Side-chain swaps in a minibinder against a Paenibacillus DUF3221 domain-containing protein

Target sequence: MKQSGTGERVLKKIIAAWLFMCMLTACTGPTSGGGDITILDKQLIGSTYWIVAEKTHSKEEGPVKIKVDNENTWNLLEVGRTYLSTYSYKSLDKGAKLLSVRHINEGQSATK

Starting binder, 77 residues: GPYHLENLAGFGSENEARNFIRNIAENGDSEAARNGRQALEMFEDLLEIAKGDKPFEQRLAAMTLQQLIRVLKAKYA

In silico complex, binder last:
Amino acid sequence: MKQSGTGERVLKKIIAAWLFMCMLTACTGPTSGGGDITILDKQLIGSTYWIVAEKTHSKEEGPVKIKVDNENTWNLLEVGRTYLSTYSYKSLDKGAKLLSVRHINEGQSATK
Amino acid sequence: GPYHLENLAGFGSENEARNFIRNIAENGDSEAARNGRQALEMFEDLLEIAKGDKPFEQRLAAMTLQQLIRVLKAKYA
């Protein structure tokens, strides 16, 4: 026989799991994308910084437009280079929002 | 039971899902390894609740467990 009702400890564990998942992926983005992207173009439209990028895993869907909130990040991204990124979107018509981006050092584990 | 183990984000058993999470903990860099260890603890806690005897808690824990595995697969698979 197990304890009756929903215990305070059960609720705490459920809430902790949801908070942990929010930390991993950002609580606000129900749809997340990620992986290798190649920068095809950079655009400044009004005061909004954008990149146009090709998804390595979904090339058949064509390029995606990704908003970059940080000007310094946008300035450092180079057309023609591939980066490891995460981004979120609710509708591709409105574009995605960049969550993180970093250089692919690849770790060149295959060099050995 | 009232939930389907095959809905563990494509894993066919609890052990397969556990091994995926353990692999994150063992083979990740320091951040991924820390997240994997915490995720493994949460996996066991949620699984125990899902196997309990309260229908609402079972369903909530099972749904939470599926989402946890799905998030981990999206991030680390």
């Amino acid at each position: 026989m197990k304890q009756s009702g929903t215990g305070e400890r059960v609720l705490k564990k459920i809430i902790a799991a949801w908070l942990f998942m929010c930390m991993l992926t950002a609580c606000t983005g129900p749809t997340s994308g990620g992986g290798d992207i190649t920068i095809l173009d950079k655009q400044l439209i009004g005061s909004t910084y954008w990149i146009v990028a090709e998804k390595t895993h979904s090339k058949e869907e064509g390029p995606v437009k990704i908003k970059v909130d940080n000007e310094n990040t946008w300035n450092l991204l180079e057309v023609g280079r591939t980066y490891l990124s995460t981004y979120s979107y609710k509708s591709l018509d409105k574009g995605a929002k960049l969550l993180s981006v970093r250089h692919i050092n690849e770790g060149q584990s295959a060099t050995k | 039971g009232p939930y389907h183990l095959e809905n563990l984000a494509g894993f066919g058993s609890e052990n397969e899902a556990r091994n995926f999470i353990r692999n994150i903990a063992e083979n990740g860099d320091s951040e991924a390894a820390r997240n994997g260890r915490q995720a493994l603890e949460m996996f066991e806690d949620l699984l125990e609740i899902a196997k309990g005897d309260k229908p609402f808690e079972q369903r909530l824990a099972a749904m939470t467990l599926q989402q946890l595995i799905r998030v981990l697969k999206a991030k680390y698979a």

The starting site lay along a largely hydrophobic target helix, from Val10 through Ile14, Ala17, Trp18, Phe20 and Met21 to Leu24. The binder covered it with helices 2 and 3, and binder Asp45 formed a salt bridge with target Lys13. All structures and outcomes here were computed, and none was measured in an experiment. Each mutant was made from the running best, initially the starting binder, and compared with it.

Ala39Gln lowered predicted affinity sharply. The small alanine in helix 2 had rested against target Phe20, and the mutant could not be placed reliably on the target. Probably a longer, polar side chain had no room beside that ring.

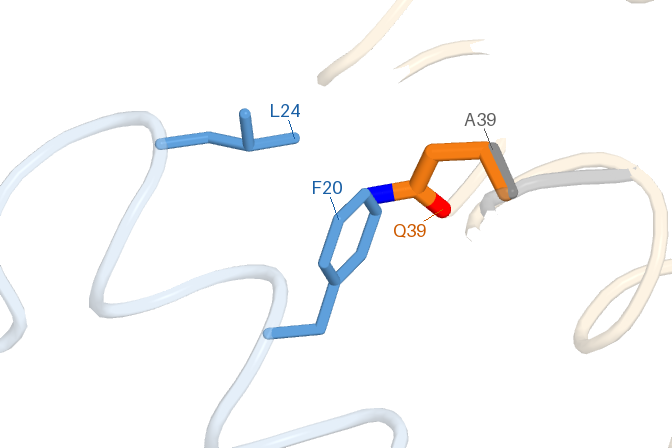
Ala39Gln laid onto the earlier pose near target Phe20 and Leu24, with the old side chain gray, the new one orange and target residues blue. Each close-up shows one of several predicted models, with close polar atoms joined by dashes; the text goes by what most predictions agree on, which may be fewer bonds.

Arg34Glu, Met42Ile and Met63Ala together left predicted affinity about the same. Binder positions 34 and 63 made no lasting contact before or after. In helix 2, Ile42 kept methionine's contacts with target Ala17 and Phe20 but not Ala16. The binder shifted, and its Lys75 lost a hydrogen bond to the backbone of target Leu24. The swaps were not kept.

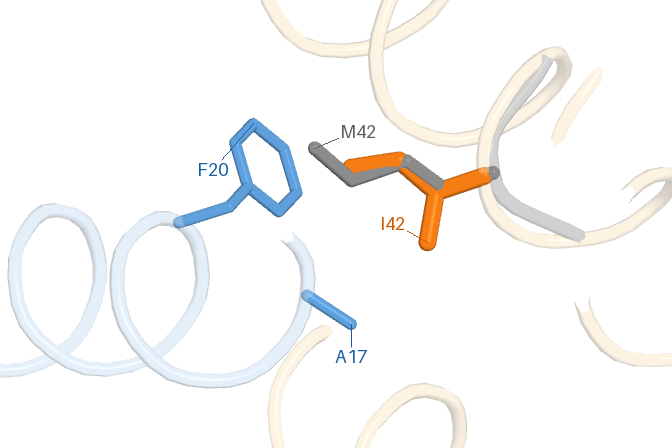
Met42Ile beside target Ala17 and Phe20.

Met63Ala alone made no appreciable difference to predicted affinity and was set aside. Neither side chain at this helix 3 position engaged the target steadily, which likely explained the indifference.

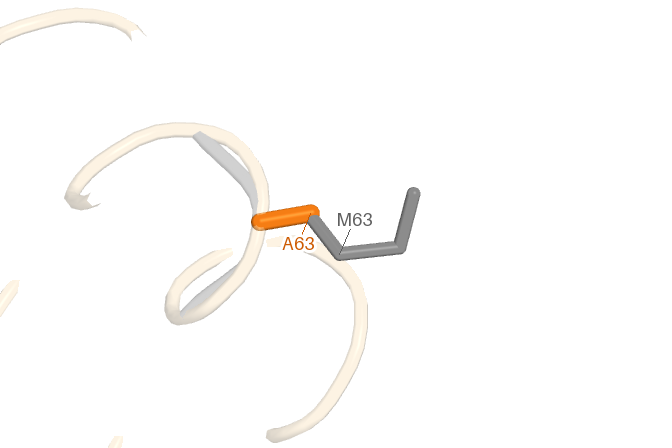
Met63Ala, with no target residue near enough to draw.

With Met42Leu, Leu46Met and Gln67Val, predicted affinity again held level. Binder Leu42 preserved methionine's contacts, Met46 reached target Lys13 and Ile14, and binder Val67 added target Trp18 to the existing contact with Met21. Binder Lys75 met target Thr28 but lost its hydrogen bond. The extra nonpolar contact brought no net benefit, so the starting binder remained the running best.

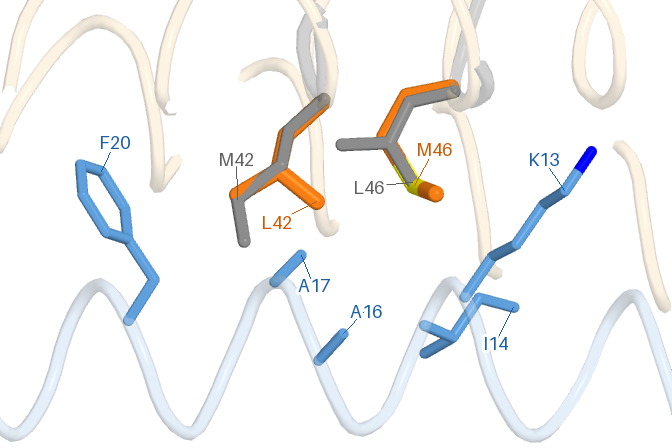
Met42Leu and Leu46Met near target Lys13, Ile14, Ala16, Ala17 and Phe20.

Leu46Tyr, Lys75Asp and Tyr76Leu caused a large decrease in predicted affinity. No dependable pose emerged. Binder Leu46 had grazed target Ile14 and Ala17, while binder Lys75 and Tyr76 ended helix 3 beside target Leu24. Crowding by tyrosine or a carboxylate near that leucine could have been responsible, but the swaps were not separated.

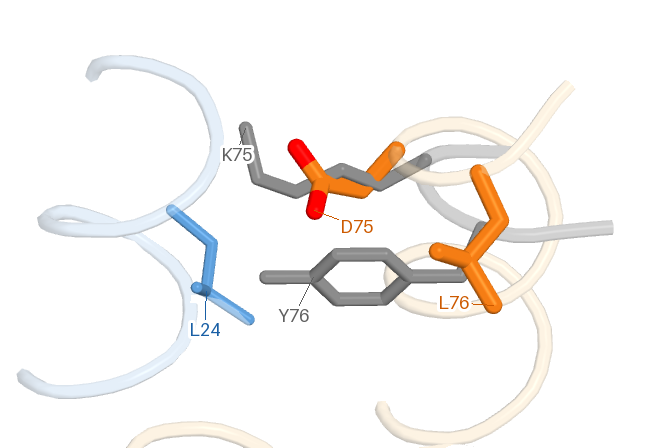
Lys75Asp and Tyr76Leu laid onto the earlier pose near target Leu24.

Ser30Glu, Asn35Arg and Tyr76Phe increased predicted affinity, and this mutant became the running best. In a shifted pose, the longer Arg35 of helix 2 reached target Met23 as well as Phe20 and Leu24. Binder Phe76 settled against target Leu24, which tyrosine had only brushed, and formed a backbone-to-backbone hydrogen bond with target Gly34. Binder position 30 stayed out of contact, Lys75 lost its hold on target Leu24, and binder Met42 left target Ala16. Removing the hydroxyl may have suited this greasy patch, though no single swap could be credited.

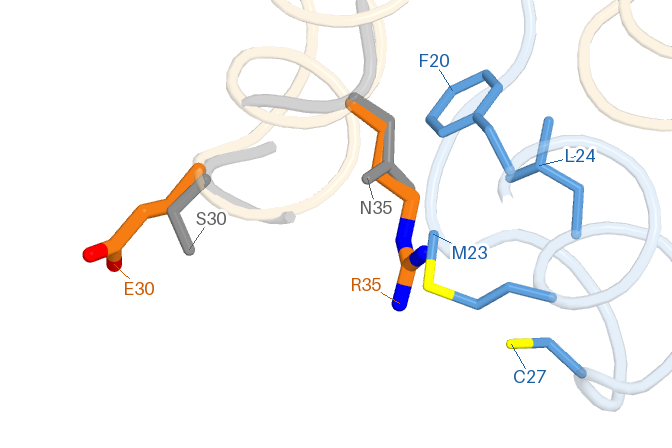
Asn35Arg and Ser30Glu with target Phe20, Met23, Leu24 and Cys27.

Ala17Val gave higher predicted affinity and was carried forward. This helix 1 position had no stable target contact with either side chain, yet binder Lys73 gained a contact with target Ser58 and a salt bridge with target Glu60. The larger valine may have acted indirectly, by adjusting how the binder's helices fitted together.

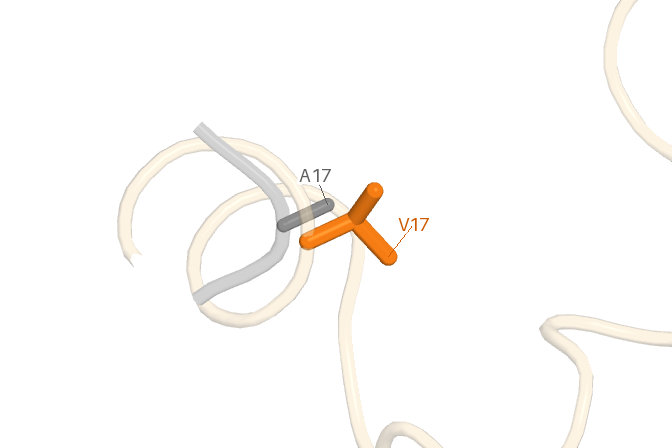
Ala17Val, with no target residue within drawing range.

Met42Ile on its own decreased predicted affinity. Both side chains touched target Ala17 and Phe20, so the contacts did not explain the loss. The same swap had been part of a neutral combination earlier, suggesting that its cost depended on context.

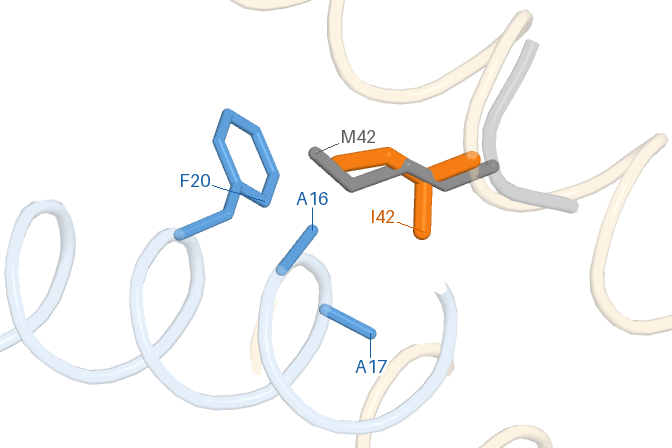
Met42Ile near target Ala16, Ala17 and Phe20.

After Phe20Arg, Lys54Arg and Leu68Met, predicted affinity was much lower. The binder's own Phe20, in helix 1, had lain against target Gly34, whereas arginine met target His57. Binder Met68 kept target Met21 but lost target Phe20, and binder loop position 54 remained marginal. Binder Phe11 and Ile24 lost their contacts with target His57 and Gly34, and binder Lys73 lost its hydrogen bond to target His57. New contacts elsewhere, including two hydrogen bonds, apparently could not make up for the disturbed packing.

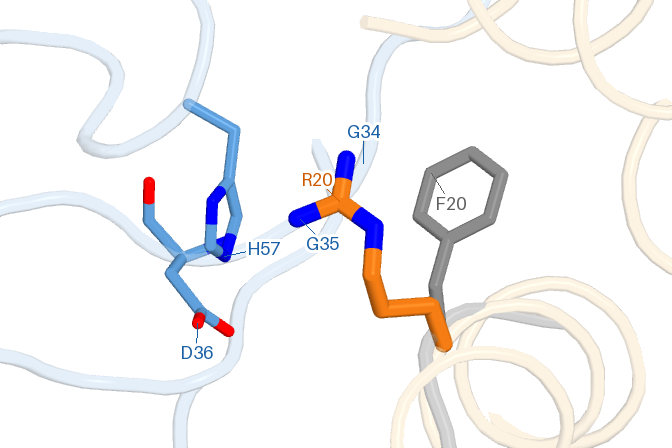
Phe20Arg with target Gly34, Gly35, Asp36 and His57.

Lys75Trp decreased predicted affinity greatly. The lysine had only skimmed target Leu24, Cys27, Thr31, Ser32 and Tyr89, but with tryptophan the binding geometry became uncertain. A space that admitted a flexible chain may have been too tight for a rigid indole.

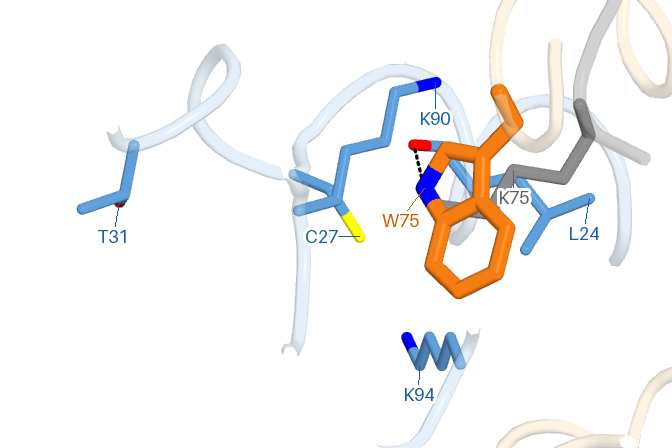
Lys75Trp with target Leu24, Cys27, Thr31, Lys90 and Lys94.

Arg35Ser, Leu46Ile and Leu68Phe lowered predicted affinity. The short Ser35 hardly reached target Leu24, where arginine had rested. Binder Ile46 met target Ala17, and binder Phe68 retained leucine's contacts with target Phe20 and Met21. Among other rearrangements, the salt bridge from binder Lys73 to target Glu60 disappeared. Either loss might have mattered, and the blame could not be assigned to one swap.

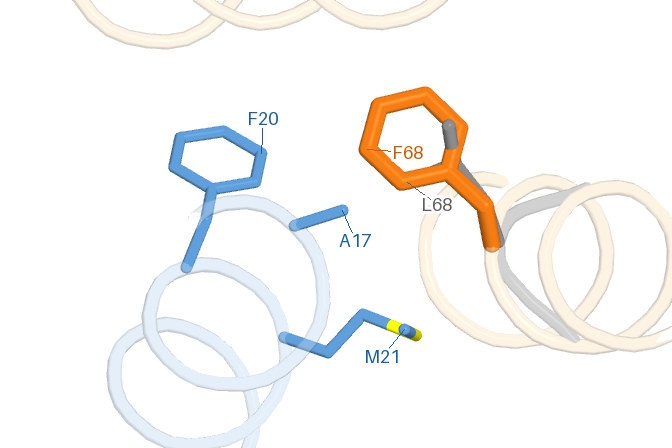
Leu68Phe beside target Ala17, Phe20 and Met21.

With Phe11Ala, predicted affinity fell steeply. This loop phenylalanine had leaned on target His57, and alanine made no lasting contact. The binder moved, its Asn23 parted from target Leu84 and Ser85, and its Ile24 left target Gly34. The ring seemed to anchor helix 1 against the target's strands.

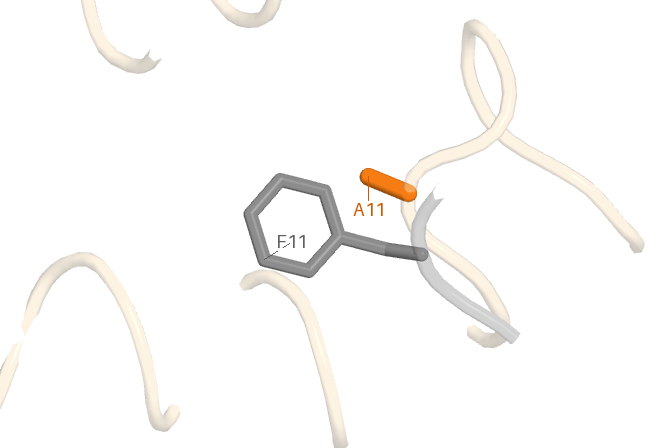
Phe11Ala, with no target residue close enough to show.

Ile24Phe, Asn27Arg and Met42Ile gave far lower predicted affinity, with no trustworthy pose. In helix 1, Ile24 had sat against target Gly34, and binder Asn27 had made a backbone hydrogen bond with target Thr86. Bulkier residues may not have fitted against these strands, although Met42Ile had already proved unfavorable alone.

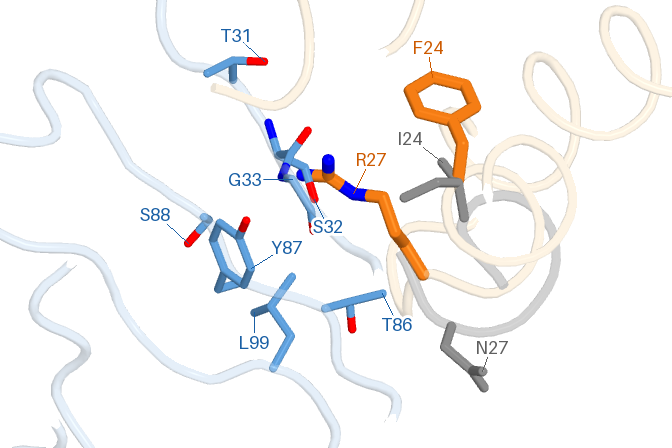
Asn27Arg and Ile24Phe laid onto the earlier pose near target Thr31 to Gly33, Thr86 to Ser88 and Leu99.

Leu60Ala, Leu68Phe and Ala74Arg raised predicted affinity, and all three helix 3 swaps entered the running best. Binder Phe68 spanned target Ala17 as well as Phe20 and Met21. Binder Ala60 largely withdrew from target Ile14, and binder position 74 still had no steady partner. Binder Ile24 gained target Gly33, while binder Leu46 replaced Met42 against target Ala17. The ring plausibly filled space over that small alanine, but Leu68Phe had also appeared in a losing mutant and was never tested alone.

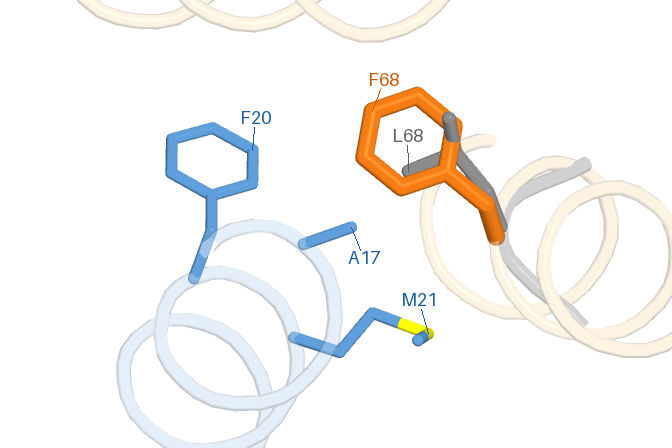
Leu68Phe with target Ala17, Phe20 and Met21.

Phe11Gln brought a large drop in predicted affinity. Like alanine, glutamine failed to hold target His57, and the pose moved. Binder Asn23 again lost target Leu84 and Ser85, and binder Ile24 lost target Gly33, though binder Lys75 picked up target Thr28. A longer polar chain was apparently no substitute for an aromatic face.

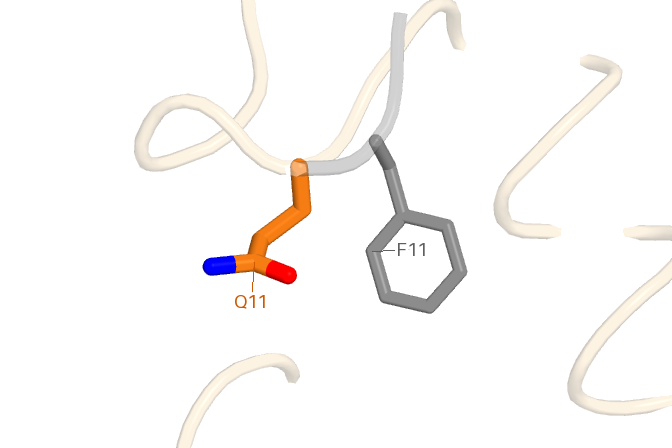
Phe11Gln, with no target residue near enough to appear.

For Glu57Asp, predicted affinity was lower. Both acids touched target Val10 from the start of helix 3, so the local contact offered no explanation. Farther away, binder Lys73 lost target Ser58, while binder Asp29 and Lys75 gained hydrogen bonds to target Ser32 and Leu24.

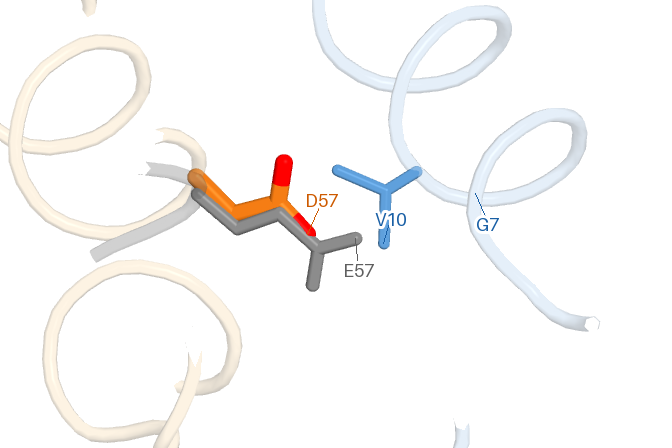
Glu57Asp near target Gly7 and Val10.

Leu46Tyr alone decreased predicted affinity. Leucine in helix 2 had nestled against target Ile14 and Ala17. Tyrosine instead contacted target Lys13 and Ala17 and hydrogen-bonded to their backbones. Binder Asp45 and Ile49 lost their packing against target Lys13, and binder Thr64 left target Ile14. The larger ring probably cost more in neighboring contacts than its hydroxyl returned.

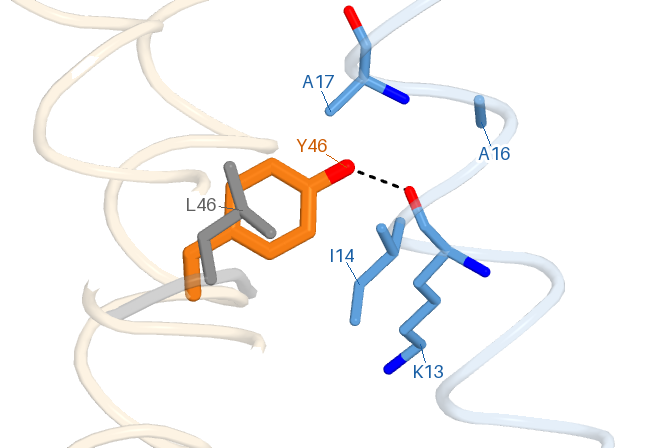
Leu46Tyr beside target Lys13, Ile14, Ala16 and Ala17.

The best design overall carried Ala17Val, Ser30Glu, Asn35Arg, Leu60Ala, Leu68Phe, Ala74Arg and Tyr76Phe. Its predicted affinity was far higher than the starting binder's, and its interface was modelled with confidence.

Final sequence: GPYHLENLAGFGSENEVRNFIRNIAENGDEEAARRGRQALEMFEDLLEIAKGDKPFEQRAAAMTLQQFIRVLKRKFA

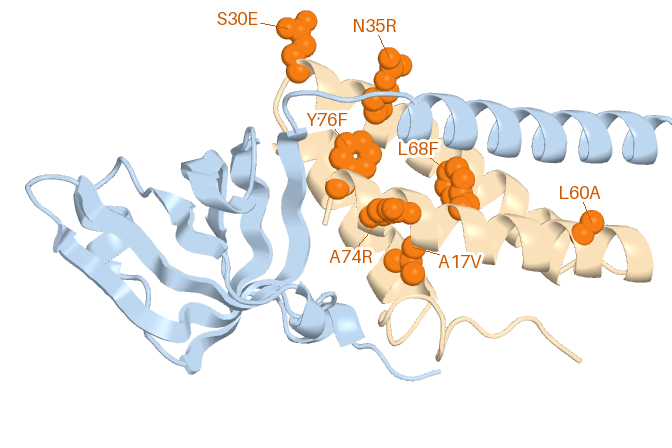
The whole final complex, with the target pale blue, the binder pale orange and side chains that differ from the start as orange spheres.

Taken together, the predictions favored a binder that covered the target's hydrophobic helix while also holding the nearby strands and His57 loop. Along the helix, that meant a small residue at binder position 39, methionine at 42, leucine at 46 and glutamate at 57, with Asp45 paired to target Lys13 and binder Thr64 hydrogen-bonded to target Trp18. A long arginine at binder position 35 and phenylalanines at 68 and 76 were favored within combinations. Beyond the helix, the predictions favored an aromatic ring at binder position 11, with binder Asn23, Ile24 and Asn27 on the strands, Lys73 at the target loop and Val17 away from the interface. They disfavored glutamine at binder position 39, tyrosine at 46, tryptophan at 75, loss of the Phe11 ring, and new hydrogen bonds gained at the expense of existing packing.